Side-chain recognition at a Methylobacterium helix-turn-helix regulator

The target is a helix-turn-helix transcriptional regulator from Methylobacterium, possibly one domain of the full protein. The site is a polar surface of helices and loops that extends to residues near the C-terminus.

Target sequence: MHTNFMEARYTACEYVAMPQVSLPADRKEEIASRVRVLRKAYFETQVAAAGRCQVSTNTWNHYEKGRSPPSDPVMMKLKVLHGITRDWIMDGSLYGMPPDTQERLLKTPDPGTRSNRRRDAEKTSA

The starting minibinder has 63 residues and no reliable modelled pose on the target.

Starting sequence: MLYTAEEIKDLIDDKIDEKGDENDEKYGEYDPDGPGNWTNEEYQQLVALIKLYDWIEREILPQ

This is the structural model for those sequences.
């Protein structure tokens, strides 16, 4: 039996996979901020948001801390539940989002993270 | 040492971050779509901290 070697038109490899670049820290924080905003706007607590999106509370907290962006299944649930689009979560774009959803998200302040409160505490210790 | 309620909330948030870092070190990067790496005890400890954080923010601190 002869070995079938097209030799090789692509002998080095079929292709070099595109490098996977992790999201920049600033973009991860921007996504996390929008996750906190939507959670405050529609769910109040992290436990409630996690339950509705069928993830653990710890997974939801990871989204709000910017450790990982929301998964595609979670973003689909948020779209179905409230009309929140992937483009808004990932990029901040209002395009394609229902007007009522836009208004609610825009009026809801980011509840923030410990980083903001830590900076305030350091100022008082000076 | 006196702590305000907001400072206690920040210390809880620091503990939440510490447990997340410990888990990443033990189990590698957390995959929210994966089977999970946390033991039930680790999970419940973190949930309790998150609930306490939320409670201070909603019920103790000014809105």

Each variant makes one or more swaps in the binder and is compared with the running best. All structures and effects come from computation, and none has been confirmed by experiment.

The first variant combines G20S and P32F, and its predicted effect is positive. A defined pose appears, with Ser20 in the binder's first helix grazing the target's His62 and Arg67, and the backbone of loop residue Phe32 hydrogen-bonding to the target's Thr59. Either swap could be responsible, and both are carried forward.

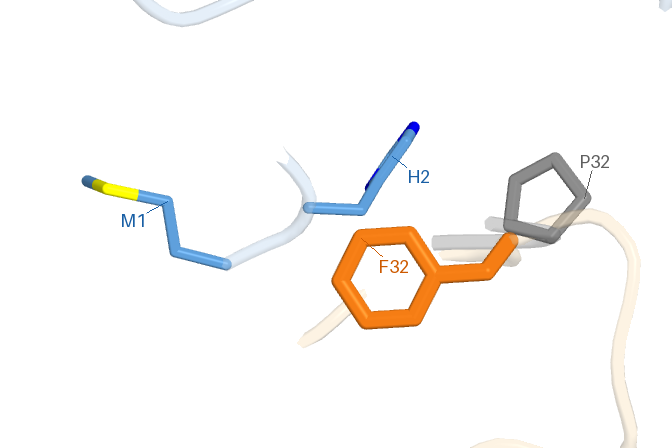
P32F with target Met1 and His2, the old binder laid onto the new pose, showing the old side chain in gray, the new in orange and target residues in blue. The close-ups each come from a single predicted structure, whose polar contacts are dashed; the text counts only contacts that most of the models share.

With F32N and I50Y, predicted affinity decreases sharply, and the pose is no longer reliable. Ile50, in the binder's second helix, had rested against the target's Gln46, Thr57 and Asn61. Tyrosine may be too bulky there, although losing the loop's phenylalanine could matter as much.

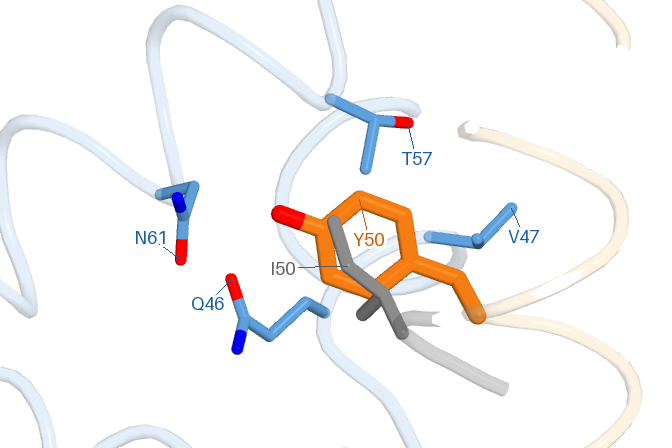
I50Y with target Gln46, Val47, Thr57 and Asn61.

W38Y with E59D ranks higher and becomes the running best. The smaller ring at loop position 38 trades packing on the target's Asn58 for light contact with Asn58 and His62, while position 59 has no lasting partner before or after. The benefit may be indirect: the binder's Asp14 gains a salt bridge to target Arg118, and its Tyr30 settles on target His62.

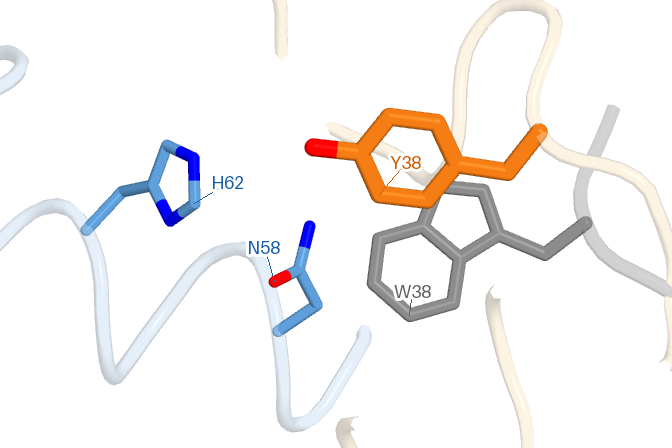
W38Y with target Asn58 and His62.

The first-helix pair D13T and D24Q is predicted to be severely damaging, leaving no dependable pose. Asp13 had paired with the target's Lys65 and hydrogen-bonded to its Arg114 backbone, and Asp24 had paired with its Arg67. Removing two salt bridges together is a plausible cause.

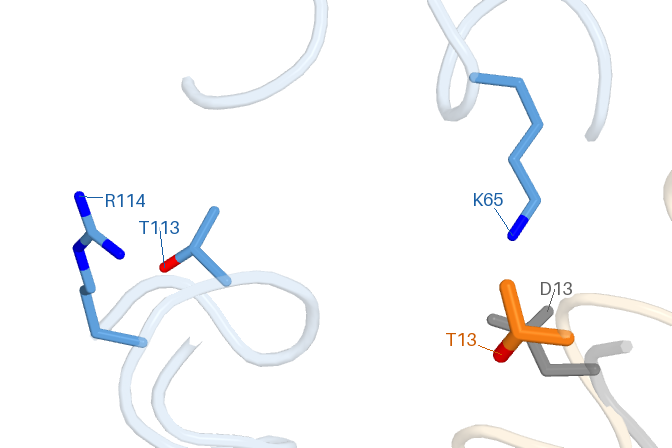
D13T with target Lys65, Thr113 and Arg114.

D13E alone ranks lower. The longer acid keeps both of the aspartate's interactions and adds packing on the target's Lys65, Thr113 and Arg114. These contacts do not explain the decline, but retaining the charge is evidently not enough.

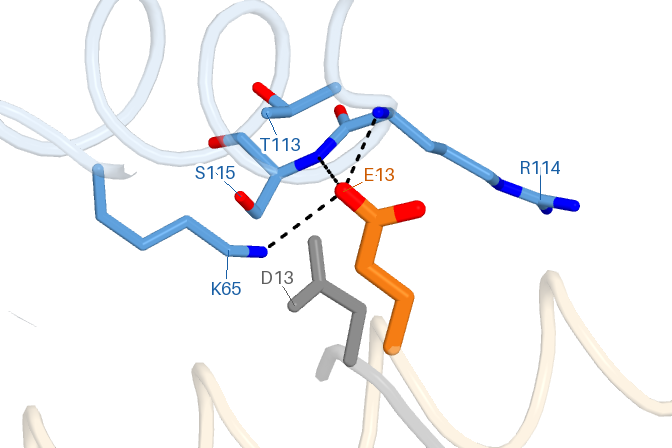
D13E with target Lys65, Thr113, Arg114 and Ser115.

For I16E with D33E, the predicted effect is strongly negative, and the pose becomes uncertain. Ile16 had lightly touched the target's Asn61 and Lys65, while loop residue Asp33 had hydrogen-bonded to its Tyr63 and Ser71. A charge may be unwelcome at position 16, or glutamate may overreach at 33.

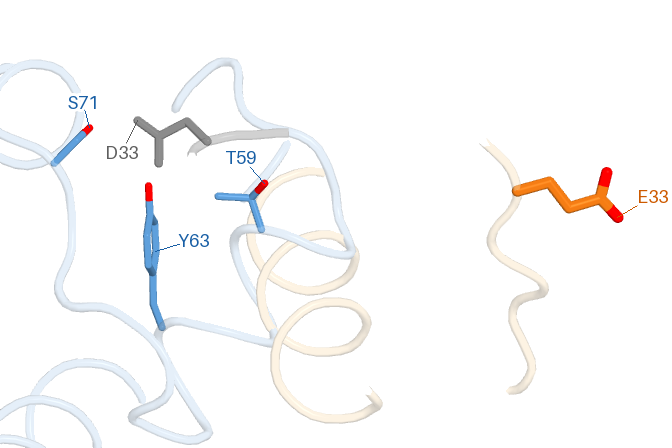
D33E, laid onto the earlier pose, with target Thr59, Tyr63 and Ser71.

Predicted affinity decreases when E6R, D14I and E57D are combined. Position 6 loses its faint contact with the target's Arg117, and Ile14 gives up the aspartate's salt bridges to Arg114 and Arg118. In the second helix, the shortened acid at 57 switches from target Arg39 to Lys40. Making the first helix less negative beside several target arginines is one likely cost.

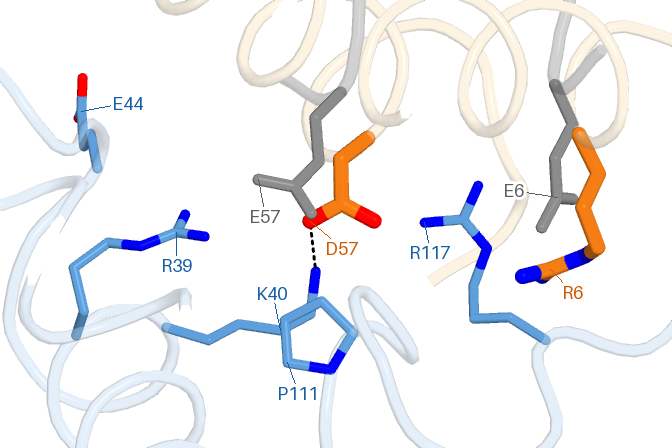
E57D and E6R with target Arg39, Lys40, Glu44, Pro111 and Arg117.

The variant carrying D10Q and Y30K ranks lower. Gln10 still lies against the target's Arg114 but cannot keep the salt bridge to Arg117. In the loop, Lys30 replaces neither the tyrosine's packing on target Thr59 and His62 nor its hydrogen bond to Thr59. Either loss could contribute.

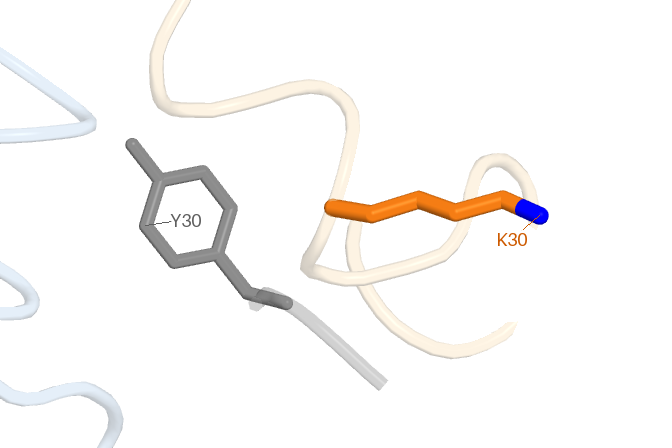
Y30K, with the old binder laid onto the new pose and no target residue near enough to draw.

E6D, D14P and D17N together are predicted to be damaging. The pose shifts, and positions 6 and 14 lose touch with the target's C-terminal arginines. Asn17 keeps only a hydrogen bond to target Lys65, where aspartate had formed salt bridges to both Lys65 and Arg67. Proline, lacking a backbone NH, may also distort the first helix.

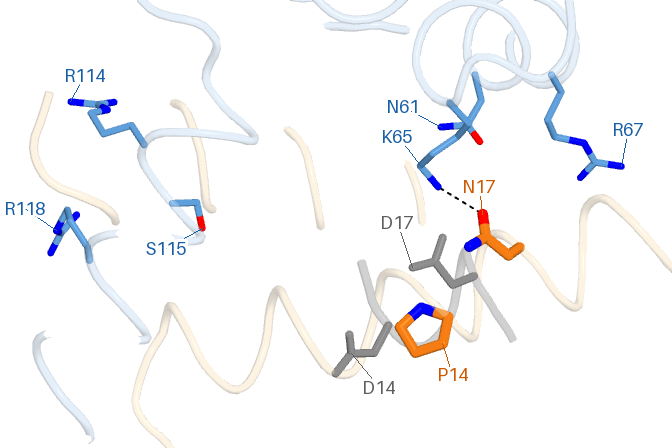
D17N and D14P with target Lys65, Arg67, Arg114 and Arg118.

D24N with E57R ranks far lower and yields no trustworthy pose. The two acids had formed salt bridges to the target's Arg67 and Arg39, respectively. One is now neutral and the other reversed in charge, which probably turns attraction into repulsion.

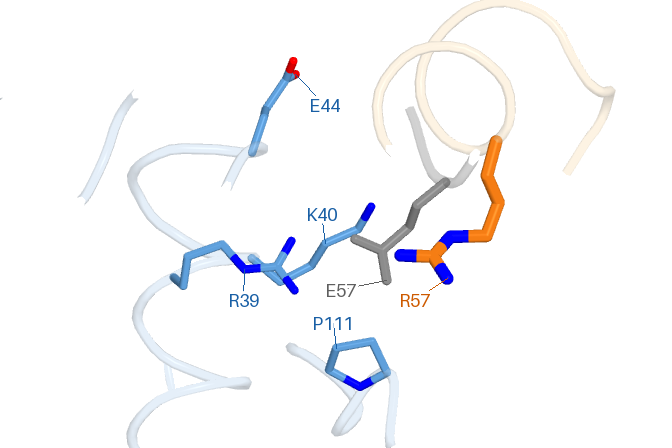
E57R, laid onto the earlier pose, with target Arg39, Lys40, Glu44 and Pro111.

The single swap K9Y increases predicted affinity and is kept. Lysine at this first-helix position had only brushed the target's Pro111, whereas tyrosine packs against its Arg117. An aromatic ring can lie along an arginine side chain, and removing a positive charge probably also helps beside this basic segment.

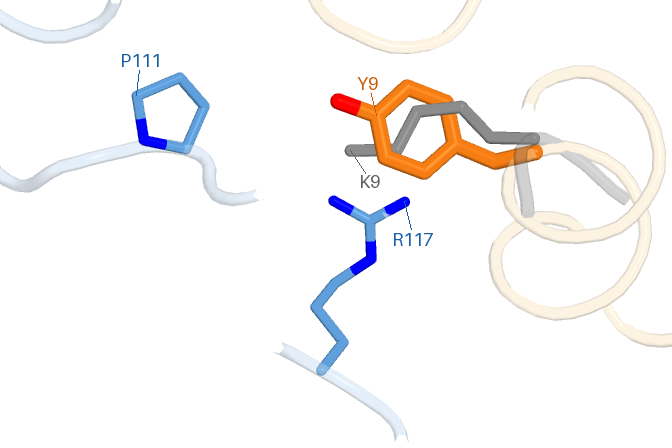
K9Y with target Pro111 and Arg117.

Combining Y9K, D13E and E25R has a negative predicted effect. The restored Lys9 sits near the like charge of the target's Arg117, and position 25 makes no steady contact as either residue. Glu13 adds a salt bridge to Arg117, yet the result agrees with the earlier single swaps, which favor tyrosine over lysine at 9 and aspartate over glutamate at 13.

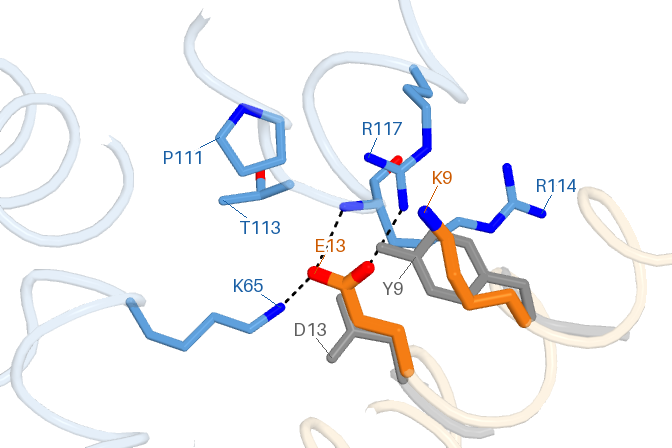
D13E and Y9K with target Lys65, Thr113, Arg114 and Arg117.

D17N paired with D33L ranks lower. Asn17 offers hydrogen bonds to the target's Lys65 and Arg67 in place of salt bridges, and Leu33 exchanges a hydrogen bond to target Tyr63 for a backbone one to Ser56. This second decline with Asn17 suggests that the charge matters, though the swap is not isolated in either case.

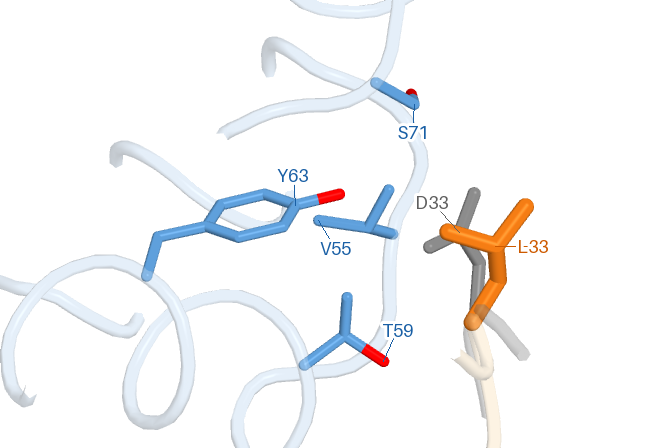
D33L with target Val55, Thr59, Tyr63 and Ser71.

D10I, V47T and R58K are jointly predicted to be advantageous and enter the running best. Ile10 gives up salt bridges to the target's Arg114 and Arg117 and packs on Ser115 and Arg118, while the binder's Asp13 and Asp14 pick up target Arg119. In the second helix, Thr47 grazes the target's Asn58, much as valine did, and Lys58 lies more closely against target Glu44 than arginine had. No one swap can be credited.

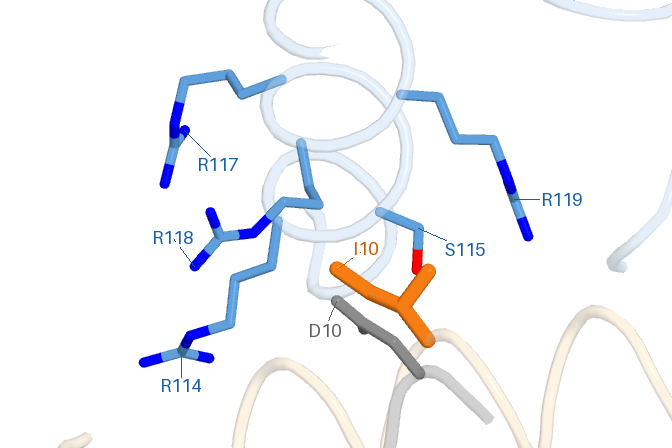
D10I with target Arg114, Ser115, Arg117, Arg118 and Arg119.

Predicted affinity decreases steeply with D13H and L61W. His13 packs on the target's Ser115 but loses the aspartate's links to Lys65 and Arg119, while Trp61, near the binder's end, rests on target Arg114 as leucine did. The binder's Asp17 also loses target Arg67, and its Asp54 a hydrogen bond to target Gln46, so the disturbance appears to reach both helices.

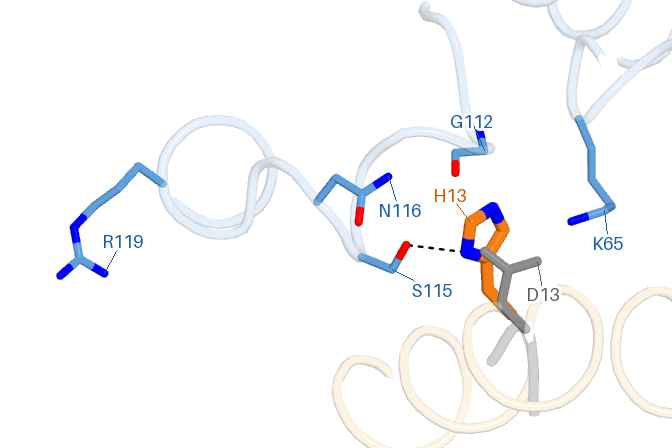
D13H with target Lys65, Ser115, Asn116 and Arg119.

I10D with D33S is predicted to be tolerated, with no real change in rank, and the running best stands. In a shifted pose, Asp10 regains the target's Arg114 and Arg117, Ser33 has no steady partner, and other binder acids lose salt bridges to target Arg119 and Arg67. Gains and losses seem to cancel.

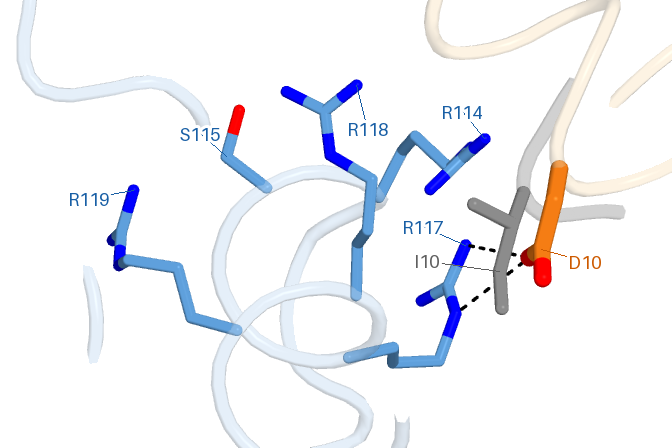
I10D with target Arg114, Ser115, Arg117, Arg118 and Arg119.

The variant with D13W, S20W and Y30Q ranks higher and is carried forward. Trp13 loses the aspartate's salt bridges but keeps its backbone hydrogen bond to the target's Lys65 and packs on Lys65 and Ser115. Where serine made only glancing contact, Trp20 covers target Asn58, His62 and Arg67 and hydrogen-bonds to Asn61. Gln30 merely brushes His62, so the broad indole rings probably outweigh the lost tyrosine and charge.

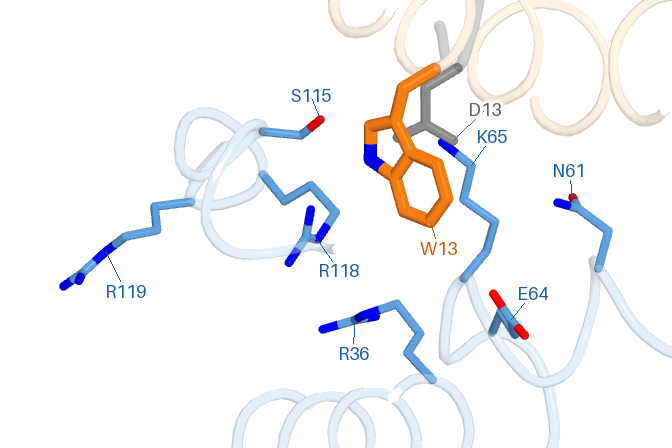
D13W with target Asn61, Glu64, Lys65, Ser115 and Arg119.

On its own, T47K has a strongly negative predicted effect, and no reliable pose remains. In the running best, Thr47 hydrogen-bonds to the target's Asn58 through both backbone and side chain. Since valine also permitted a pose, lysine's length or charge is a likelier problem than the missing hydroxyl alone.

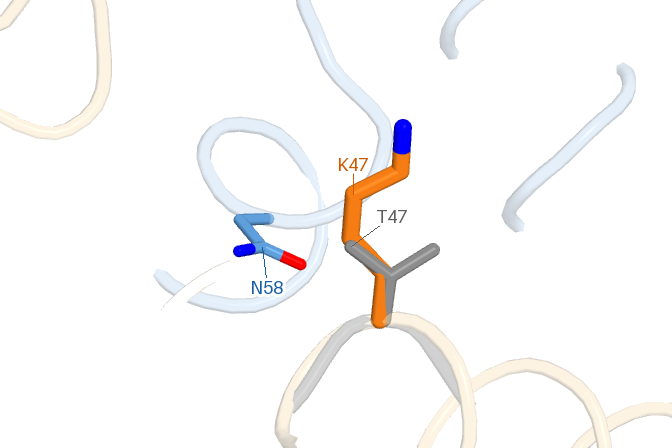
T47K, laid onto the earlier pose, with target Asn58.

W20S with D31A decreases predicted affinity. Serine again only skims the target's His62 and Arg67, and the binder's Tyr43 loses its backbone hydrogen bond to target Asn58. Loop position 31 has no lasting contact either way, which points to the missing tryptophan as the main cause.

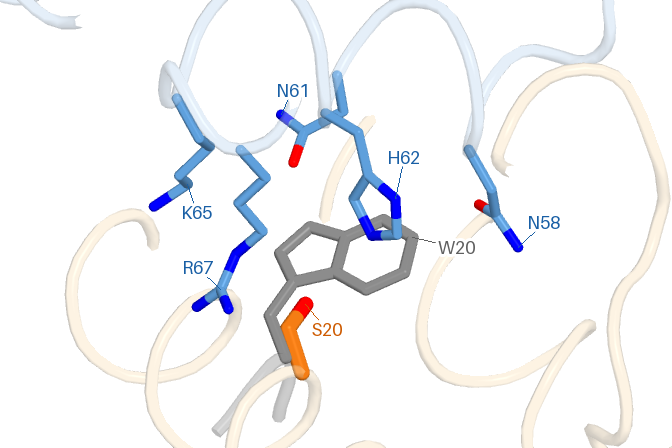
W20S with target Asn58, Asn61, His62, Lys65 and Arg67.

The best design overall is the one completed by D13W, S20W and Y30Q, which also retains K9Y, D10I, P32F, W38Y, V47T, R58K and E59D. It ranks far higher than the start, and its predicted interface is confident.

Final sequence: MLYTAEEIYILIWDKIDEKWDENDEKYGEQDFDGPGNYTNEEYQQLTALIKLYDWIEKDILPQ

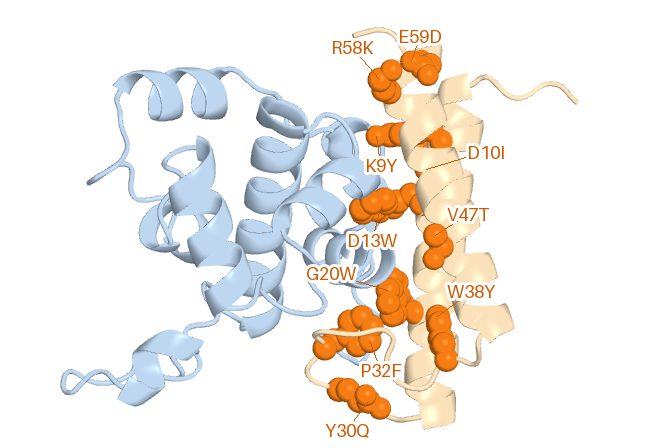
The final complex, with the target in pale blue, the binder in pale orange and side chains that differ from the start as orange spheres.

The predictions favor a first helix that meets the target's basic residues with both rings and acids. Binder Tyr9 lies on target Arg114, Trp13 on Lys65 and Ser115, and Trp20 across Asn58, His62 and Arg67. Binder Asp17 pairs with target Lys65 and Arg67, and Asp21 and Asp24 also engage Arg67. Position 10 appears to accept either isoleucine or aspartate, and in the binder's loop, Phe32 covers target Thr59 and His62.

Along the second helix, the modelled interface favors compact side chains at the center and charges farther along. Binder Thr47 and Ile50 sit against target Asn58, Asp54 hydrogen-bonds to the target's Gln46 and Val47 backbone, Glu57 pairs with target Arg39 and Lys40, and Lys58 rests by target Glu44. The single swaps argue against lysine at binder positions 9 and 47 and against lengthening an aspartate at 13 to glutamate. With less certainty, the combined swaps warn against neutralizing Asp17 or Asp24, shrinking Trp20, enlarging Ile50 or reversing the charge of Glu57.